The target is a VRR-NUC domain-containing protein from Bacillota.

Target sequence: MREKDIQNEIRLALNPYAVVFRINVGTFMSETGQFVSTGVPRGFSDLFGVRKSDGKAFFIEVKNEKGRTSKYQDNFLEQMRKNNAIVGVARSGEEAVRIIKEGI

Starting nanobody, numbered sequentially along the chain: QVQLQESGGGLVQPGGSLRLSCAASGSKYIILIMGWYRQPPGKQREWVATISIFGDTEYADSVKGRFAISRDNAKNTVYLQMNDLKPEDTAVYYCNALDLAGLSWGQGTQVTVSS

The two are predicted to dock like this:
């Protein structure tokens, strides 16, 4: 299964429990018409958002069966965990739901 | 630590409109997510709308088509345009913001829709 397909499976599975966004690096126009760089750090996770029940942040790196996280991705997730976010690596919708529901 | 200040609440008739604002200050990091939650009288806080730094938005079903969230990333300010207001929209509205250091909440602004 392609990683993109797994991302879509995960987004659908998380919808009852979380507000889910995908990373989008680049520039965008502000409300006032100014272009603003996102400036996200290296290793930023594929999916991020908030758990609906309490607003707690999450970051989920998506991998297919054979995919492995890079050191940059591992460092990012570790920093977010230290800052009280729910973090994890998910390879299926069921795994992602577990990460969100069990995250403290 | 990020400080959040809501404004724009008040009393409005059913069918009316209000625009809430929430300015973030003191953040050392880029603010990734801003959102609005509300606590109706005697009920638990509930999610209303969320916007990412990339401009992607999500809304609770109860407000879709009536509320619009937007943000000005240069000012670290999030807005909630509330149209076609109903008595069930009465609540204290809270903004929140997530940066790389964690989640912060505002103190809230009262919205009252009185028939």
């Amino acid at each position: 299964m392609r990683e993109k397909d797994i991302q879509n499976e995960i987004r659908l599975a998380l919808n009852p429990y979380a507000v889910v966004f995908r990373i989008n690096v680049g520039t965008f126009m502000s409300e006032t018409g100014q272009f603003v760089s996102t400036g996200v750090p290296r290793g930023f996770s594929d999916l991020f958002g908030v758990r609906k029940s309490d607003g707690k942040a999450f970051f989920i790196e998506v991998k297919n069966e054979k995919g492995r996280t890079s050191k940059y991705q591992d460092n990012f997730l570790e920093q977010m965990r230290k800052n009280n976010a729910i973090v994890g690596v998910a390879r299926s919708g069921e795994e992602a739901v577990r990460i969100i529901k069990e995250g403290i | 630590q990020v400080q959040l200040q809501e404004s724009g609440g008040g009393l409005v008739q059913p069918g009316g409109s209000l625009r809430l604002s929430c300015a973030a200050s003191g953040s050392k990091y880029i603010i990734l997510i801003m959102g609005w939650y509300r606590q109706p009288p005697g009920k638990q806080r509930e999610w209303v709308a969320t916007i990412s730094i990339f401009g992607d938005t999500e809304y609770a079903d109860s407000v879709k088509g009536r509320f619009a969230i937007s943000r000005d990333n240069a000012k670290n300010t999030v807005y909630l345009q509330m149209n076609d207001l109903k008595p069930e929209d009465t609540a204290v509205y809270y903004c929140n913001a997530l940066d790389l250091a964690g989640l912060s909440w505002g103190q809230g602004t009262q919205v009252t829709v009185s028939s």

All structures and binding effects here come from computer models, and none was measured in an experiment.

## Design 1: L100F

The L100F variant, set against the starting nanobody, was predicted to bind about equally well. In CDR3, L100 lay against target P41 and M80, with a backbone hydrogen bond to N83. Phenylalanine kept all that and also reached target F44 and F76. This greasy patch had room for a ring but did not seem to reward it, so leucine stayed.

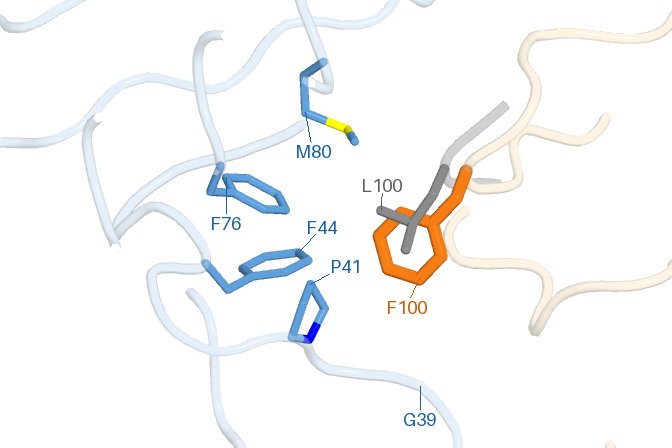
L100F beside target P41, F44, F76 and M80, with the old side chain gray, the new one orange and target residues blue. In every panel, a dashed line is a polar contact in that particular model; the description keeps to bonds found in a majority of the models.

## Design 2: F54D and A101G

The F54D/A101G form performed far better in the model and became the best design so far. In CDR2, F54 had rested on target I23, N24, T38 and F48. Aspartate kept N24 and hydrogen bonded to T27, perhaps suiting these polar neighbors better. Position 101 only grazed target N83 either way.

Elsewhere, binder Y37 gained hydrogen bonds to the backbone of target R51 and G55, and binder L100 reached target F44. Neither swap was tested alone, so they share the credit.

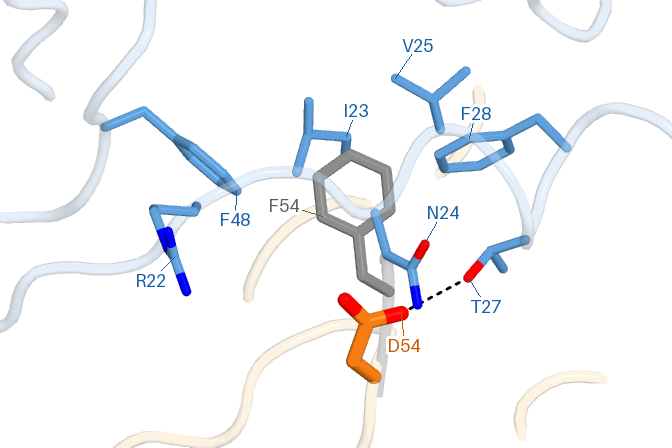
F54D among target I23, N24, T27 and F48.

## Design 3: S52E, D54I and E58H

With S52E, D54I and E58H, predicted affinity fell sharply against the best design so far. Isoleucine at 54 traded the contact with target N24 and the hydrogen bond to T27 for a contact with F28. Binder E52 stayed on target F21, while H58 added F21 to its predecessor's V19 contact. Losing the polar interaction may have hurt, though the other CDR2 swaps could also be responsible.

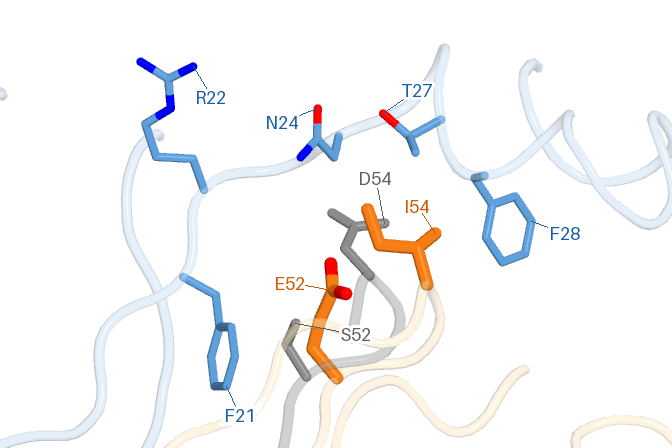
D54I and S52E near target F21, N24, T27 and F28.

## Design 4: L32V

L32V was predicted to be strongly unfavorable for binding. This CDR1 position touched target F44 and F48 with either side chain, but binder I33 lost target V50 and binder Y37 lost its hydrogen bond to target G55. The shorter valine may have fitted those rings less snugly and shifted its neighbors.

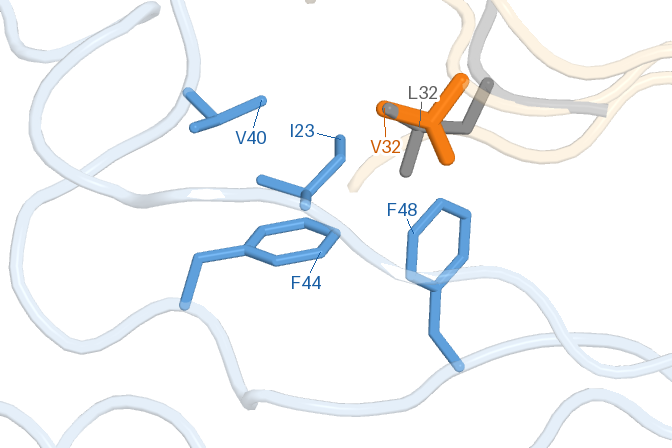
L32V beside target F44 and F48.

## Design 5: L100S

Honestly, the L100S mutant looked like a big step backward in the model. Leucine had by now been touching target P41, F44, F76 and M80. Serine kept only P41, and the backbone hydrogen bond to target N83 disappeared. Since phenylalanine had been tolerated here, the patch probably needed a hydrophobic side chain large enough to cover it.

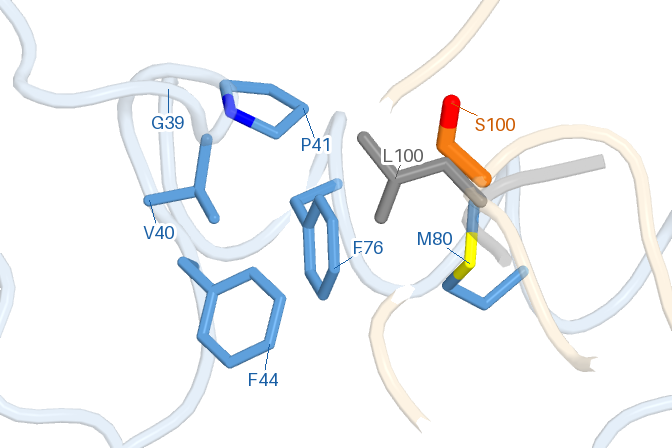
L100S beside target P41, F44, F76 and M80.

## Design 6: I33W and I53L

The I33W/I53L variant was a roughly equivalent binder by prediction and was not kept. In CDR1, I33 sat on target strand residues F21, F48, G49 and V50. Tryptophan held these, reached A57 and hydrogen bonded to the G49 backbone, while position 53 let go of target F28. The site evidently had space, but the pair brought no net gain.

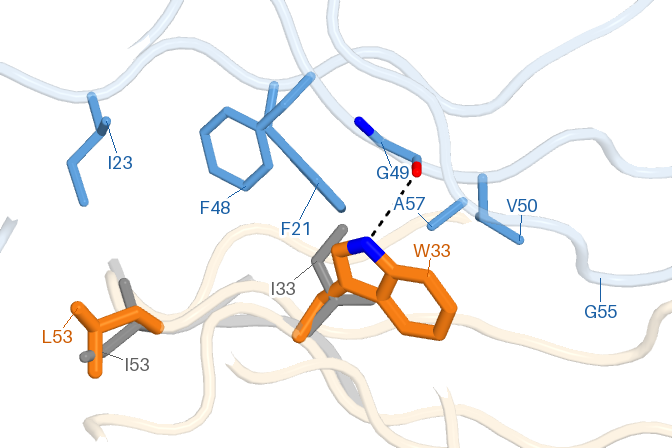
I33W and I53L with target F21, F48, G49, V50 and A57.

## Design 7: L103V

The L103V form was computed to perform better and became the best design so far. Leucine at this CDR3 position had touched target G55, whereas valine touched A57. Framework residue W105 gained a contact with target G55, though binder I33 lost target V50. The smaller side chain may have let the nanobody settle closer to these small target residues.

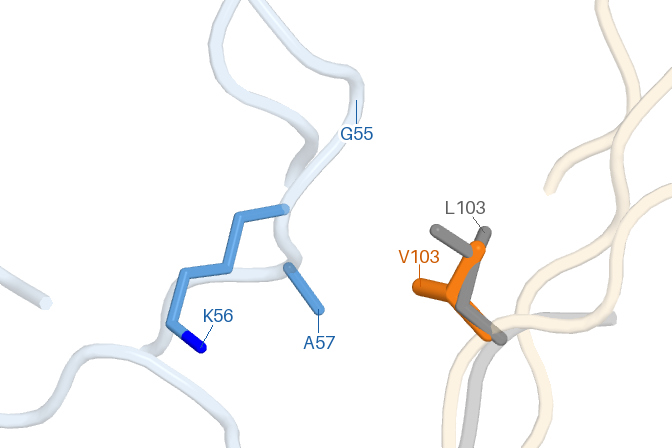
L103V next to target G55, K56 and A57.

## Design 8: I53V, N96D and L98K

I53V, N96D and L98K together sent predicted affinity steeply down, and the model could not place the nanobody reliably. Beforehand, binder I53 had no stable contact, N96 skimmed target G55, and L98 rested on target A57. Putting charges against a largely nonpolar surface was a plausible cause, since burying a charge costs it its surrounding water.

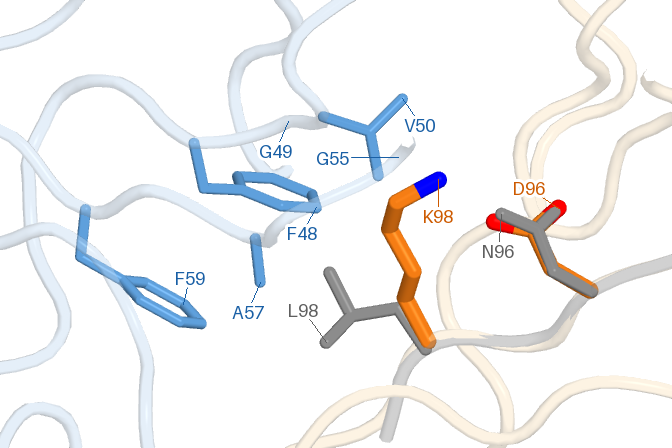
L98K and N96D laid onto the earlier pose, near target F48, G55, A57 and F59.

## Design 9: T50F, L100V and V103Y

The combination of T50F, L100V and V103Y was predicted to be very unfavorable. Binder F50 added target V50 to threonine's V19 and F21 contacts, and V100 kept leucine's partners. Tyrosine at 103 moved from target A57 to K56, and binder W105 lost target G55. That undid the arrangement from design 7, hinting that bulk suited 103 poorly, although no swap was isolated.

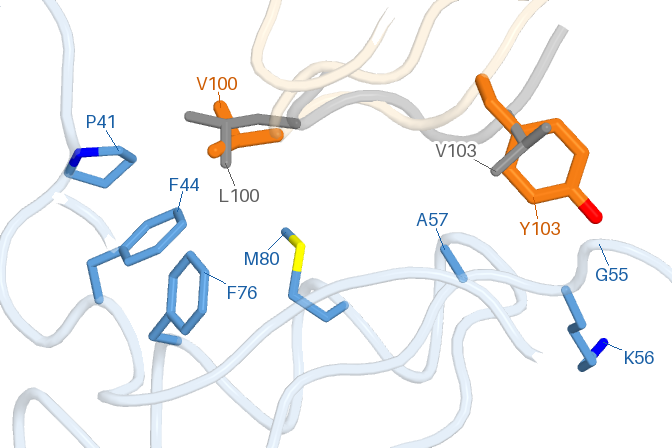
L100V and V103Y with target P41, F44, K56, A57, F76 and M80.

## Design 10: I53N, G55P and N96H

The I53N/G55P/N96H mutant looked like a major setback in the model, with no trustworthy placement on the target. Binder I53 and G55 had made no lasting contact, and N96 only brushed target G55, so the old contacts explained little. Proline might have distorted CDR2, or histidine might have crowded the interface.

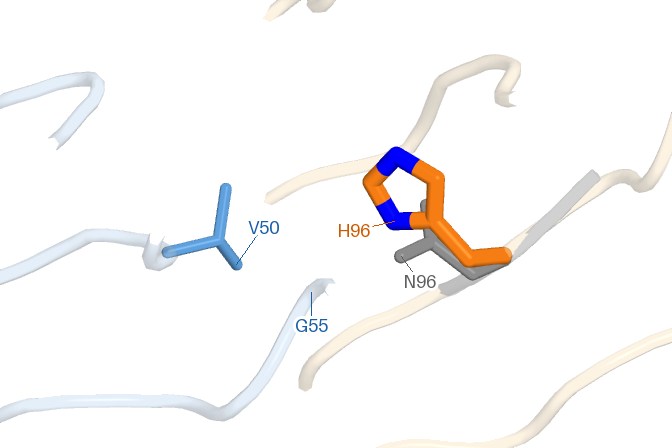
N96H laid onto the earlier pose, near target V50 and G55.

## Design 11: I33R

The I33R variant was predicted to be a much weaker binder, and its position on the target was uncertain. Isoleucine had nestled against target F21, F48 and G49. Tryptophan had fitted there in design 6, so arginine's charge was a likelier problem than its size.

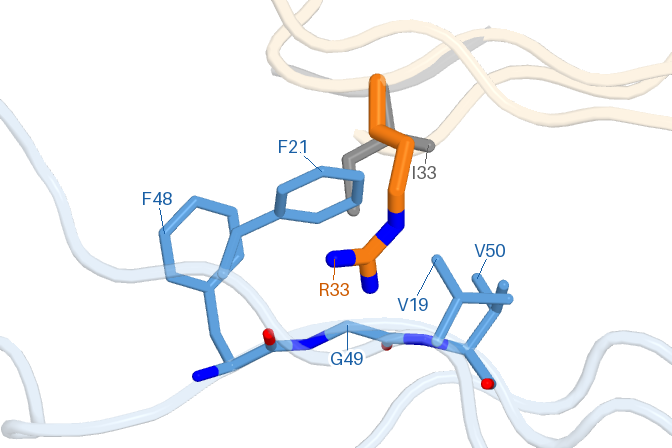
I33R laid onto the earlier pose, among target F21, F48, G49 and V50.

## Design 12: I30L, I33L and I53V

The I30L/I33L/I53V form performed better in the model and became the best design so far. Binder L33 kept isoleucine's contacts with target F21, F48 and G49. L30 brushed target S37 as well as G39, and V53 came lightly against target I23.

Binder E58 picked up target F21 and binder L98 reached target F48, while binder T50 lost target V19. These conservative swaps may have refined the fit together, but none could be singled out.

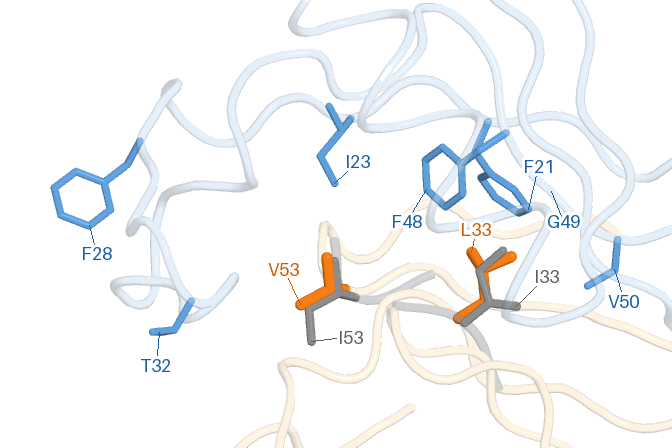
I33L and I53V with target F21, I23, F48 and G49.

## Design 13: G101N

G101N left predicted affinity essentially flat, and glycine stayed. Both residues made only glancing contact with target N83, suggesting that this CDR3 position contributed little directly.

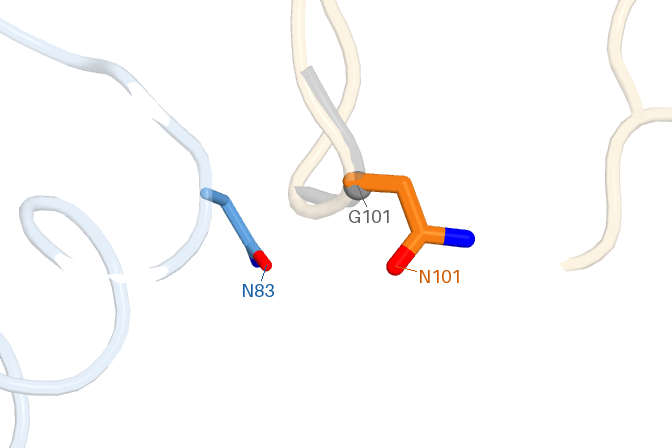
G101N beside target N83.

## Design 14: Y29F

Y29F was strongly unfavorable for predicted binding. Neither ring at this CDR1 position touched the target consistently, although binder Y37 lost its contact with target K52. The contacts did not explain why removing a hydroxyl cost so much.

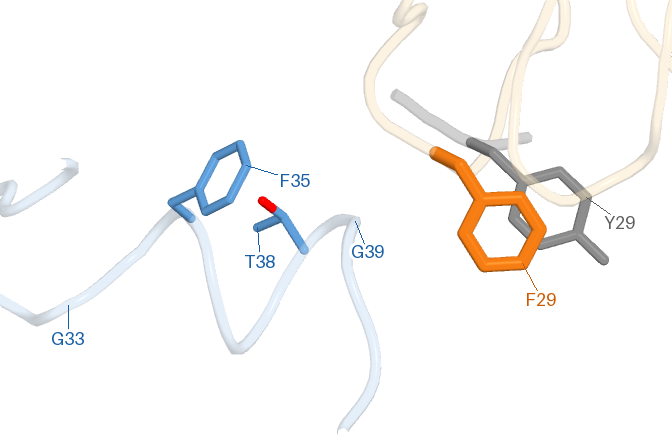
Y29F near target G33, F35, T38 and G39.

## Design 15: Y29Q

Honestly, the Y29Q mutant looked like a wash in the model, so tyrosine stayed. Glutamine also made no lasting target contact, and binder L98 slipped off target F48. With tyrosine and glutamine both acceptable and phenylalanine not, position 29 may have preferred a polar group, for reasons that remained unclear.

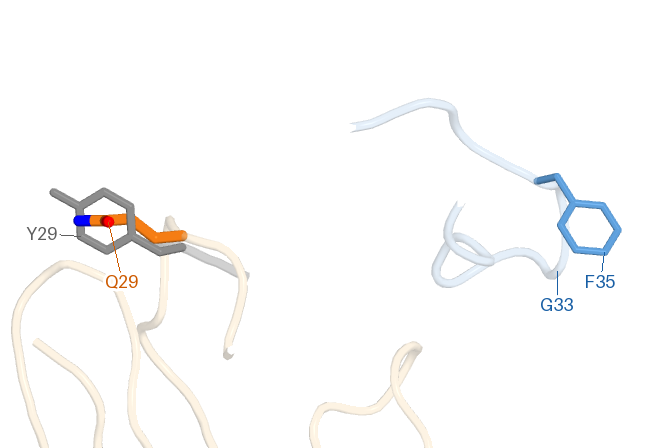
Y29Q near target G33 and F35.

## Design 16: S52A and G101S

The S52A/G101S variant was predicted to match the best design so far and was set aside. Alanine at 52 leaned on target F21 just as serine had, suggesting that the hydroxyl was dispensable. Position 101 again only skimmed target N83.

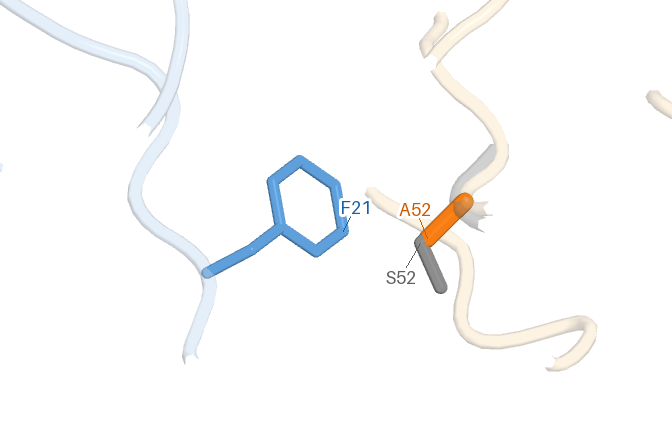
S52A against target F21.

## Design 17: L30V, G102F and V103N

The L30V/G102F/V103N form performed far worse in the model, which found no convincing bound arrangement. Binder L30 had grazed target S37 and G39, G102 had grazed target N83, and V103 had rested on target A57. A ring replacing glycine may have strained CDR3, or asparagine may have spoiled the nonpolar contact with A57.

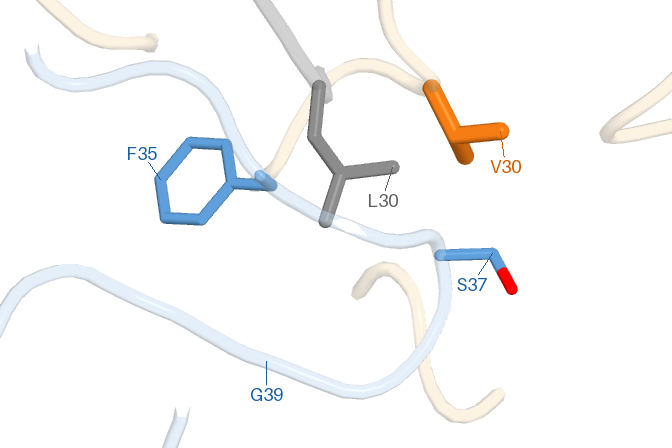
L30V laid onto the earlier pose, near target F35, S37 and G39.

## Design 18: L32Y, D54W and L98Y

With L32Y, D54W and L98Y, expected affinity dropped heavily and no dependable complex emerged. Binder L32 had touched target F44 and F48, L98 had touched target F48 and A57, and D54 had hydrogen bonded to the backbone of target N24. These large rings probably overfilled the interface, and tryptophan also removed the aspartate's hydrogen bond acceptors.

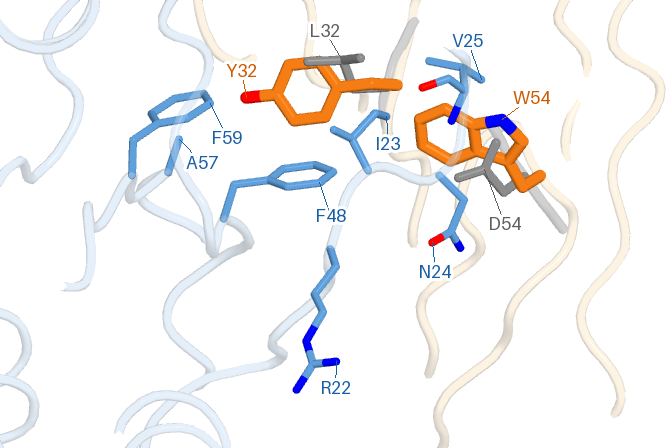
D54W and L32Y laid onto the earlier pose, near target I23, N24, F48 and F59.

## Design 19: T50L and L98F

T50L with L98F was predicted to be highly unfavorable. Binder L50 added target V19 and V50 to F21, and F98 added target F59 to F48 and A57. Binder Y37 gained a hydrogen bond to target G55 but lost target K52. The broader contacts did not account for the drop, though the extra bulk may have fitted awkwardly.

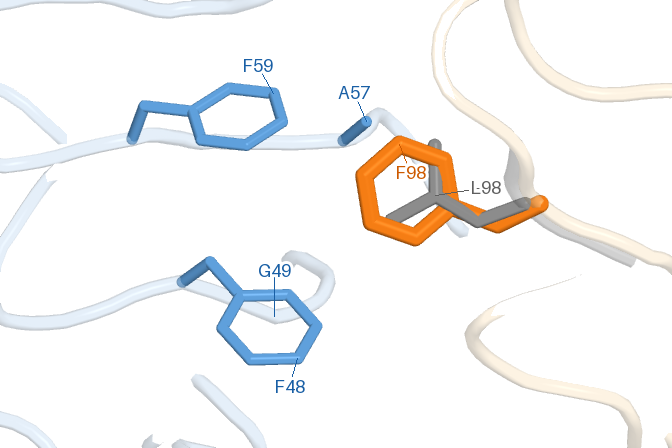
L98F among target F48, G49, A57 and F59.

## What this target wants

Design 12 was the best overall, carrying I30L, I33L, I53V, F54D, A101G and L103V. It was predicted to bind far better than the starting nanobody, with a confidently modelled interface.

Final sequence: QVQLQESGGGLVQPGGSLRLSCAASGSKYLILLMGWYRQPPGKQREWVATISVDGDTEYADSVKGRFAISRDNAKNTVYLQMNDLKPEDTAVYYCNALDLGGVSWGQGTQVTVSS

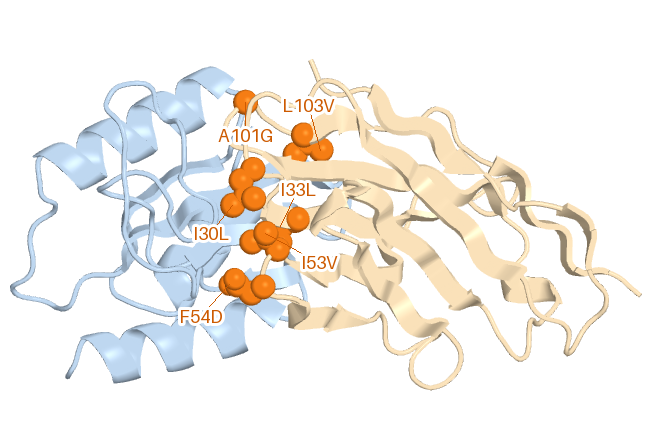
The final complex, with the target pale blue, the binder pale orange and side chains that differ from the start as orange spheres.

The predictions favor medium-sized hydrophobic side chains at the center. Binder L32, L33 and L98 surrounded target F48, extending to F44, F21 and A57. Position 100 needs a substantial nonpolar side chain, such as leucine or phenylalanine, for target P41, F76 and M80, while its backbone hydrogen bonds to N83. At 103, the model preferred valine to leucine.

Around that center, the favored design placed binder D54 against the backbone of target N24, and T50, S52, D56 and E58 around target F21. The framework contributed too, with Y37 hydrogen bonding to the backbone of target R51, W47 lying on V19 and K52, and W105 on G55. Position 101 tolerated small polar residues.

The predictions argue against arginine at 33, valine at 32, serine at 100 and phenylalanine at 29. Charges at 96 and 98 and extra bulk at 50, 98 and 103 also look risky, though they were tried only in combinations. On this target, the model often gave no reward for simply touching more residues.